Researcher: The target is a DNA-binding helix-turn-helix protein from Leptospira, or possibly one domain of it. The site spans a helical face and neighbouring loops, and the binder is a nanobody, numbered sequentially along its chain.

Target: MDKDKRTRLKIILEYLKEEKGLNQGQVATMIGLTSGAVTKMLKNERAITNKTMLLFEHIHDISFEWFMSGFGEMILKKKGAIRSTDSNRELFQKILKRKGMIKLLESLLNLTDSQLSAVKNIVDNFKN

Starting nanobody: EVQLVESGGGLVQAGGSLRLSCVASGIIGGIKFGAWYRQPPGNERDWVATIYGSKTYYADSVKGRFTVSRDNAKNTLYLQMNSLEPEDTATYYCWDHTRRIWGQGTLVTVSS

A model of the two together, with the target as the first chain:
């Protein structure tokens, strides 16, 4: 387990508290965890999974790449005002509820653009 | 217009020490949330240390050897690097998270 991921989680929590006014319980609840689960991650009693890091990215705007490996900027900048937070929130809730979906998404993140296109073609063929 | 300028890099023998400086030119406010990164030759930029308010955080590879600090009166971040090893050879960059700007980098070469 990457000790640096644990240290980066500490930085993330400090940032969210100081800049967004969110305590650890609020941060955890927003991504479908308990405060105790986050505490266990901090104590090296629970792994910080790809699922957890993706949830931090989509809910709290924390770069997955930075959380996982320390590369790049920690905070994702908002795209322009055209992004619909309600639509994205609904999609993300559906993803969280679907059994096996988070694990599938984790696998897909490791693909190249061409590999991802091939997977998309397979999915499209199922839908005909 | 705000810029970050790193200095203090150079050639040093293994076991030696260097202190890097990152001066924020521009308006008052300093660097509340800053970081040091390094890019070894042929590799990507790696996180080294973060300072946020009064708290400091370190990558495991540098913990106990490097110290990040801030002088608000001078708008400067420092990275004190002790017990340097050849693997610490890299271009070191300052990052101001609040202003989202990188410095230009300062080269540190550690010889055996």
């Amino acid at each position: 387990m990457d000790k640096d991921k644990r240290t980066r989680l500490k930085i993330i929590l400090e940032y969210l508290k100081e800049e967004k006014g969110l305590n650890q319980g609020q941060v955890a609840t927003m991504i479908g965890l308990t405060s105790g689960a986050v505490t266990k991650m901090l104590k090296n009693e629970r792994a910080i999974t790809n699922k957890t890091m993706l949830l931090f990215e989509h809910i709290h705007d924390i770069s997955f790449e930075w959380f996982m490996s320390g590369f790049g900027e920690m905070i994702l900048k908002k795209k322009g005002a055209i992004r619909s937070t309600d639509s994205n929130r609904e999609l993300f809730q559906k993803i969280l509820k679907r059994k096996g979906m988070i694990k599938l998404l984790e696998s897909l993140l490791n693909l190249t653009d061409s590999q991802l296109s091939a997977v998309k073609n397979i999915v499209d063929n199922f839908k005909n | 217009e705000v810029q970050l300028v790193e200095s203090g890099g150079g050639l040093v023998q293994a076991g030696g020490s260097l202190r890097l400086s990152c001066v924020a030119s521009g308006i008052i406010g300093g660097i509340k949330f800053g970081a040091w990164y390094r890019q070894p030759p042929g590799n990507e930029r790696d996180w080294v240390a973060t300072i946020y308010g009064s708290k400091t955080y370190y990558a495991d590879s540098v913990k106990g050897r490097f110290t990040v600090s801030r002088d608000n009166a001078k708008n400067t971040l420092y990275l004190q690097m002790n017990s340097l090893e050849p693997e610490d050879t890299a271009t070191y960059y300052c990052w101001d998270h609040t202003r989202r700007i990188w410095g230009q980098g300062t080269l540190v070469t550690v010889s055996s």

Modeller: The structures and binding effects here are computed rather than measured, so they may be mistaken.

Researcher: The first trial is Y52K/R100E. The binder's Y52, in CDR2, lies against target E14, Y15 and E18 and hydrogen-bonds to E19. Its R100, in CDR3, forms a salt bridge with target E73 and a hydrogen bond to the I75 backbone. Does the variant bind more or less avidly?

Modeller: Far less avidly, by prediction, with no reliable pose. Glutamate may repel target E73, but either mutation could be responsible.

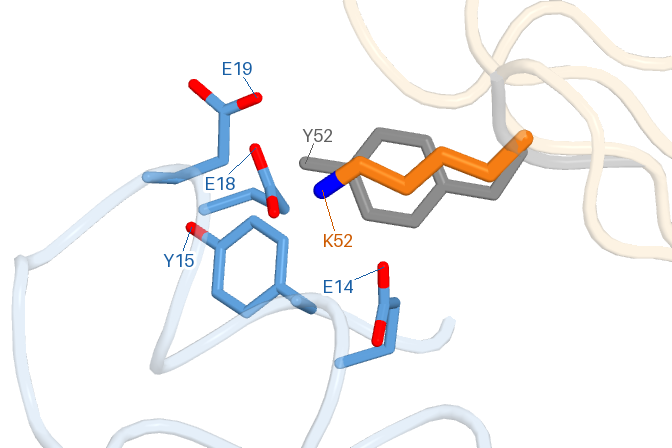
Y52K overlaid on the earlier pose, with the old side chain gray, the new one orange, and target E14, Y15, E18 and E19 blue. These views use one predicted model apiece and draw its polar contacts as dashes; the text counts only contacts that most of the models share.

Researcher: Y57, in CDR2, rests on target T7, K10 and I11. How does Y57S stack up against the start?

Modeller: Far behind in predicted binding, without a dependable pose. Serine is probably too small to cover that patch of helix.

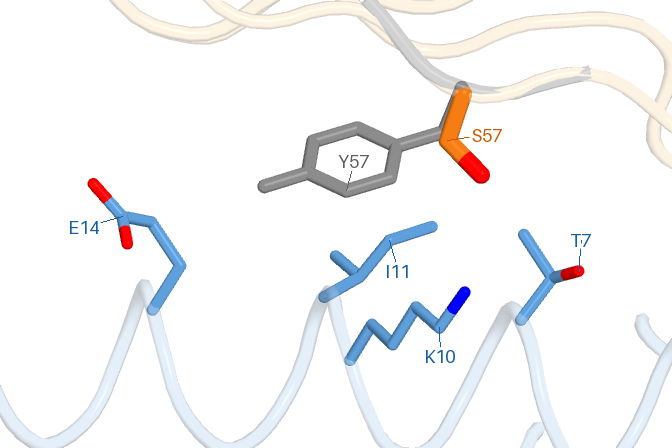
Y57S overlaid on the earlier pose, beside target T7, K10, I11 and E14.

Researcher: K32, in CDR1, pairs with target E19. Would K32R be expected to raise or lower binding?

Modeller: Raise it, most likely. The salt bridge moves to target E18, perhaps through arginine's longer reach, and binder W47 gains a backbone hydrogen bond with target G70. K32R enters the working design, the best so far and the base for further mutations.

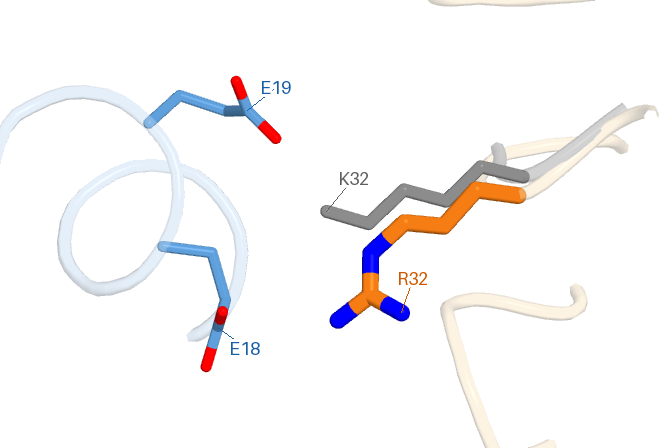
K32R with target E18 and E19.

Researcher: How does binding shift, if at all, when Y57R replaces the ring on target T7, K10 and I11?

Modeller: Sharply downward in the model, leaving no trustworthy pose. A positive charge may be unwelcome near target K10 and the hydrophobic I11.

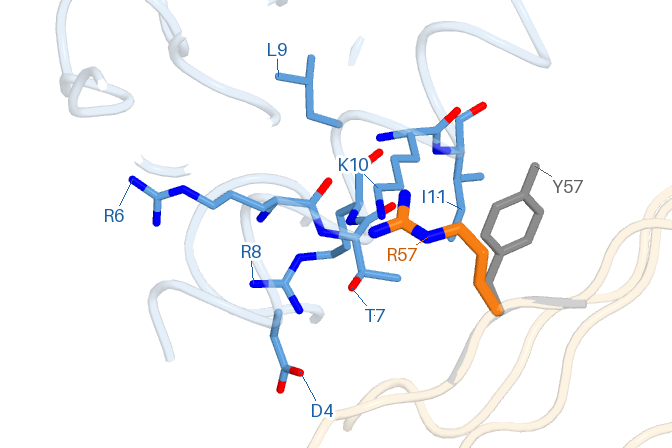
Y57R overlaid on the earlier pose, near target T7, R8, K10 and I11.

Researcher: R100 holds target E73 and I75, but sits near the like-charged K77. How would you describe the impact of R100Y?

Modeller: Strongly negative for predicted binding, and the placement becomes uncertain. Losing the salt bridge probably outweighs any relief from repulsion.

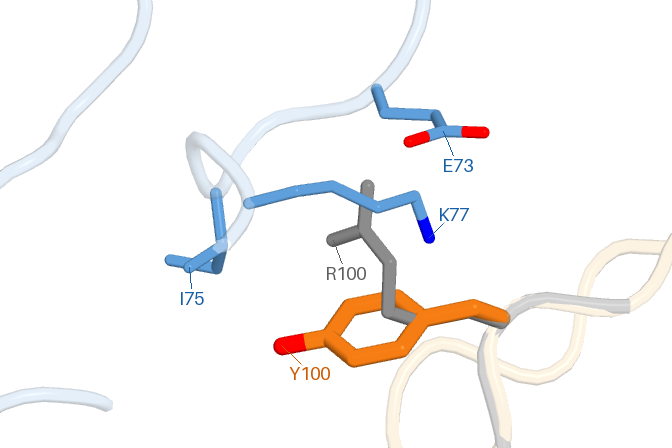
R100Y with target E73, I75 and K77.

Researcher: R32I/R100W replaces the arginines paired with target E18 and E73. Is binding more or less avid?

Modeller: Much less, the prediction suggests, with no convincing pose. Neither hydrophobic replacement can form a salt bridge, though their separate costs are unknown.

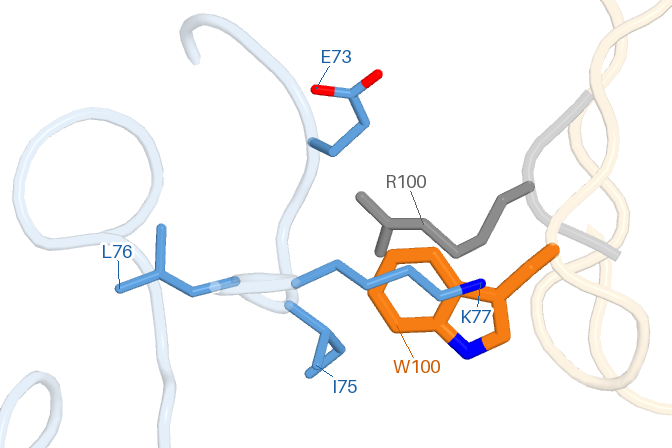
R100W with target E73, I75, L76 and K77.

Researcher: F33, in CDR1, nestles against target I11, Y15 and M74, while K55, in CDR2, pairs with target E14. How does F33W/K55Y compare with the working design?

Modeller: Its computed binding is far behind, and its contacts are unclear. Tryptophan may crowd the hydrophobic patch, the lost charge pair may matter, or both.

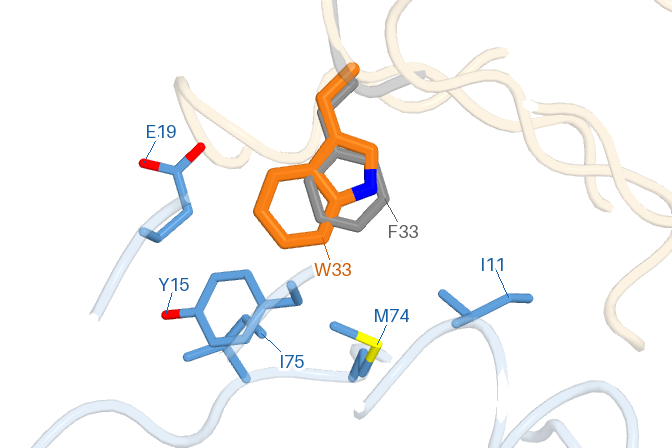
F33W overlaid on the earlier pose, near target I11, Y15 and M74.

Researcher: A59, in CDR2, only grazes target D4. Should A59L raise or lower binding?

Modeller: Lower it, according to the model. Leucine does press against target D4, but a greasy side chain is probably a poor neighbour for a carboxylate.

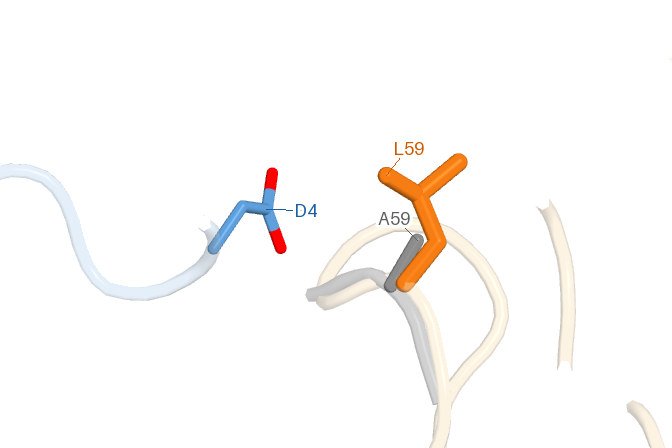
A59L with target D4.

Researcher: K55Q/Y58A changes the lysine paired with target E14 and a CDR2 tyrosine that skims target D4 and T7. Does binding shift?

Modeller: It is predicted to fall steeply, with no settled pose. Glutamine lacks the charge, and the tyrosine might support the binder's loop, but the effects cannot be separated.

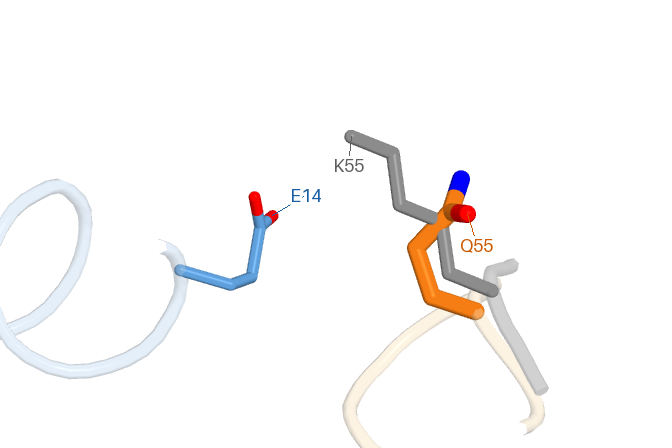
K55Q with target E14.

Researcher: What is the impact of R32K/R100L, at the partners of target E18 and E73?

Modeller: Very negative for modelled binding, with no credible placement. This amounts to the starting design plus R100L, which points to the loss of R100's polar contacts.

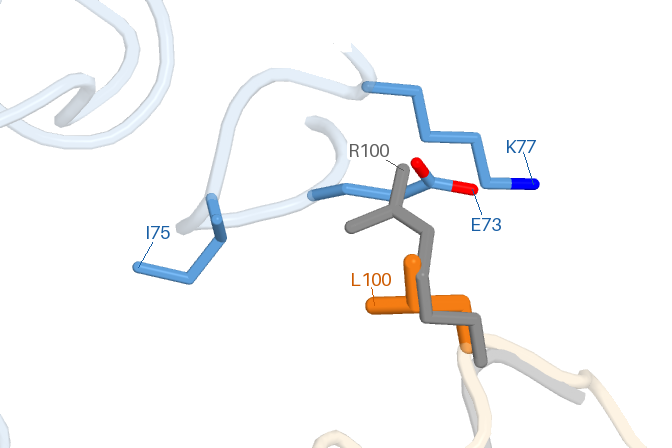
R100L with target E73, I75 and K77.

Researcher: After R100K alone, at the residue linking target E73 and I75, does the nanobody bind more or less avidly?

Modeller: Less avidly, the model suggests. Lysine just brushes target I75 and K77, losing the salt bridge and hydrogen bond. Charge alone seems insufficient without arginine's reach and branched tip.

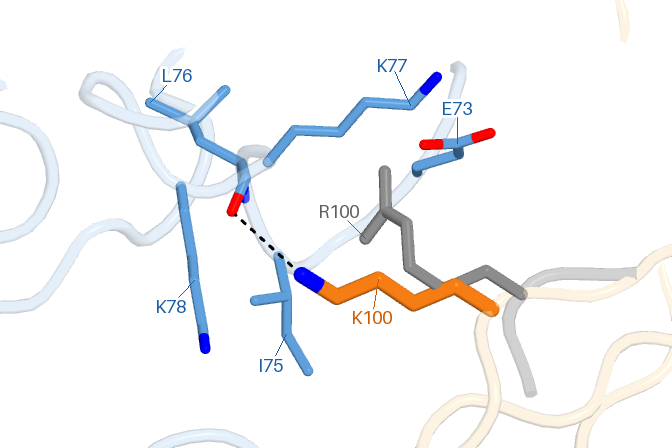
R100K with target E73, I75 and K77.

Researcher: F33N replaces the ring against target I11, Y15 and M74. Where does it stand against the working design?

Modeller: Far behind on expected binding, with the pose in doubt. A small polar amide probably cannot cover that hydrophobic surface.

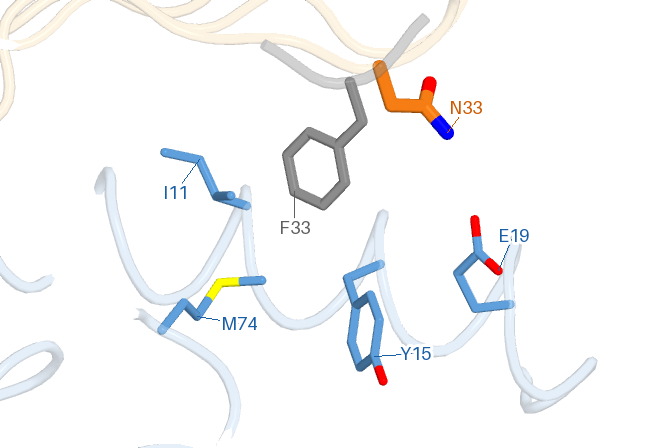
F33N with target I11, Y15, E19 and M74.

Researcher: Y52 hydrogen-bonds to target E19, and Y57 covers target T7, K10 and I11. Would Y52F/Y57H raise or lower binding?

Modeller: Lower it, by prediction. F52 keeps the packing but loses the bond to target E19. H57 keeps its neighbours and adds a hydrogen bond to target E14. The lost hydroxyl at 52 or the smaller ring at 57 may outweigh that gain.

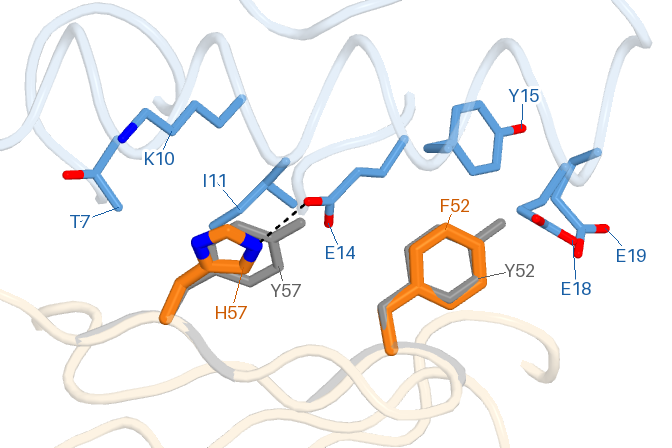
Y52F/Y57H, with the old binder overlaid on the new pose, near target T7, K10, I11, E14 and E19.

Researcher: Y52K/Y57L replaces those same rings along the target helix. How does binding move, if at all?

Modeller: Far downward in the prediction, with no clear pose. Lost aromatic packing is a plausible cause, but neither mutation is tested alone.

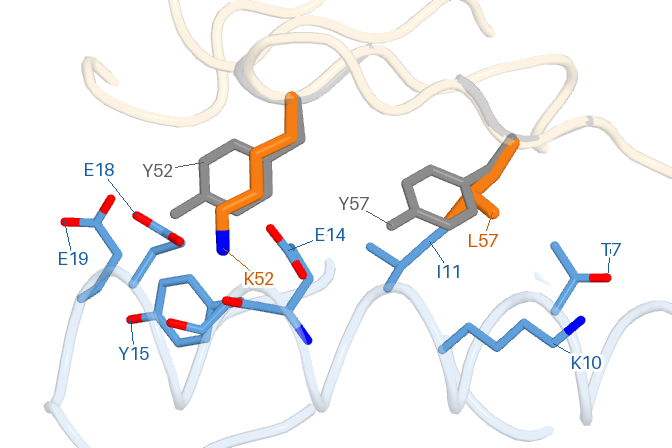
Y52K/Y57L overlaid on the earlier pose, near target T7, I11, E14, Y15 and E19.

Researcher: How would you describe the effect of R100Q, at the arginine holding target E73 and I75?

Modeller: Negative for predicted binding. Glutamine makes only glancing contact with target I75, and is probably too short, as well as uncharged, to hold E73.

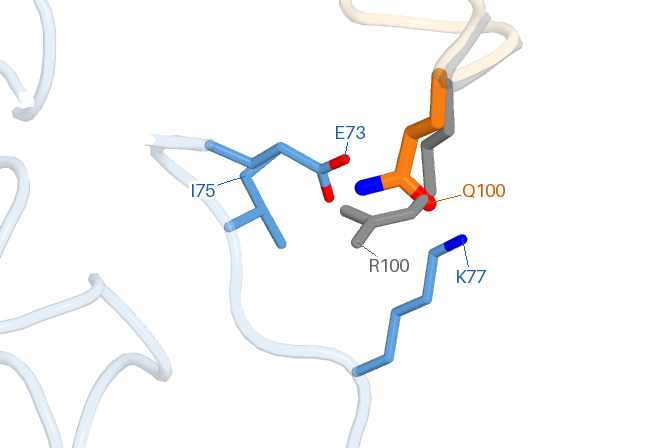
R100Q with target E73, I75 and K77.

Researcher: Y52 meets target E14, Y15, E18 and E19, and H97, in CDR3, leans on target M74. After Y52L/H97N, is binding more or less avid?

Modeller: More avid, the model indicates, so both join the working design. L52 touches target E14 and Y15, N97 scarcely reaches target M74 and I75, and binder R32 gains a salt bridge with target E19. That bridge may compensate, since the mutated residues' reduced contacts do not explain the gain.

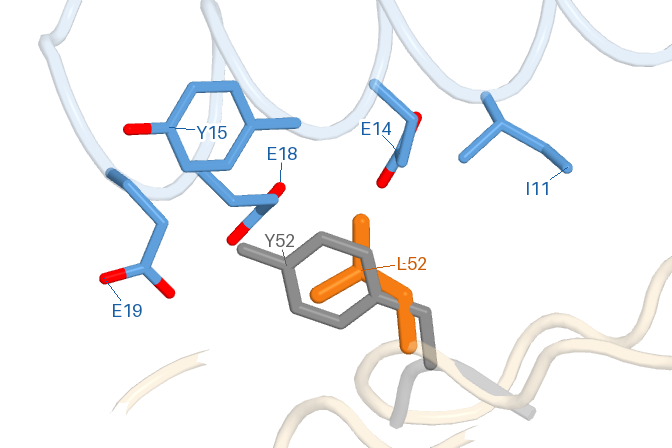
Y52L with target I11, E14, Y15, E18 and E19.

Researcher: L52 now sits on target E14 and Y15, while T56, in CDR2, has no lasting target contact. How does L52H/T56I stack up?

Modeller: Ahead in computed binding, and both are carried forward. H52 adds contact with target E18 and E19, including a hydrogen bond to E19, while I56 still makes no consistent contact. Binder Y37 gains packing on target G72, and binder F33 loses target I11. A polar ring plausibly suits this acidic patch, though I56 could contribute indirectly.

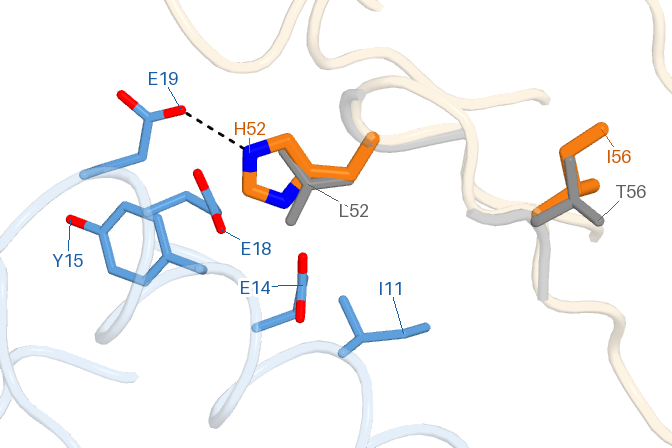
L52H/T56I with target I11, E14, Y15, E18 and E19.

Researcher: Y58 lightly touches target D4 and T7, and W95, in CDR3, lies against target E73. Would Y58N/W95Y be expected to raise or lower binding?

Modeller: Neither; predicted binding is about level, so the working design stays. N58 remains peripheral, while binder Y95 and W102 both hydrogen-bond to target E73, and binder F33 regains target I11. The added contacts bring no evident benefit.

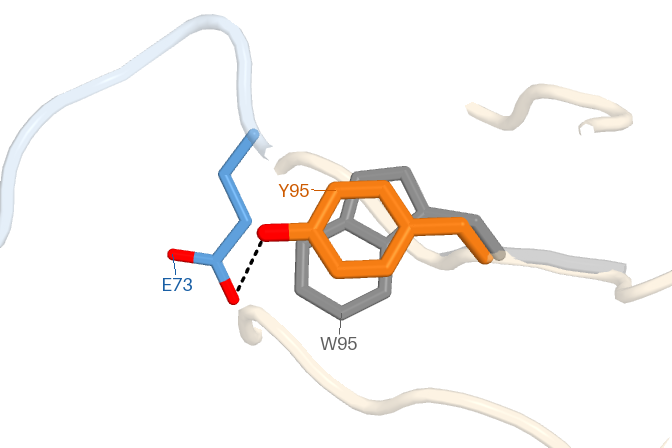
W95Y with target E73.

Researcher: Which design comes out best overall?

Modeller: The one carrying K32R/Y52H/T56I/H97N. It has a confidently modelled interface and is predicted to bind far better than the start.

Final nanobody: EVQLVESGGGLVQAGGSLRLSCVASGIIGGIRFGAWYRQPPGNERDWVATIHGSKIYYADSVKGRFTVSRDNAKNTLYLQMNSLEPEDTATYYCWDNTRRIWGQGTLVTVSS

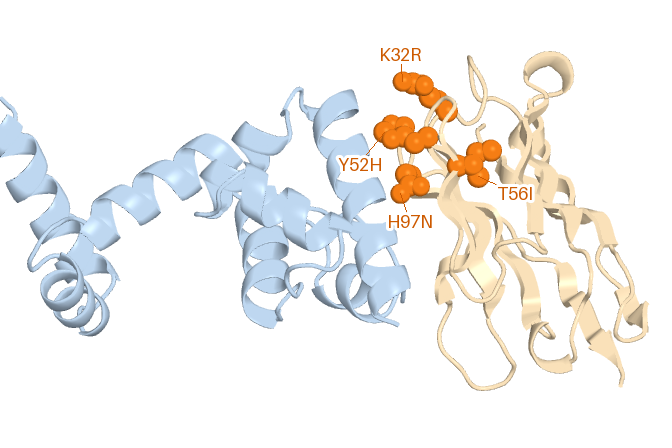
The final complex, with the target pale blue, the binder pale orange and side chains that differ from the start as orange spheres.

Researcher: What does this target want from a binder?

Modeller: The predictions favor arginine at 100 for target E73 and the I75 backbone, and arginine over lysine at 32 for target E18. They favor tyrosine at 57 against target T7, K10 and I11, and phenylalanine at 33 against target Y15 and M74. Histidine at 52 and lysine at 55 appear to suit the helix's glutamates, although that evidence comes from paired mutations. The binder's framework residues Y37 and W47, never varied, also hold target W66 and the adjoining loop.

The predictions argue against replacing R100, even with lysine, against serine or arginine at 57, a small polar residue at 33, and leucine at 59 beside target D4.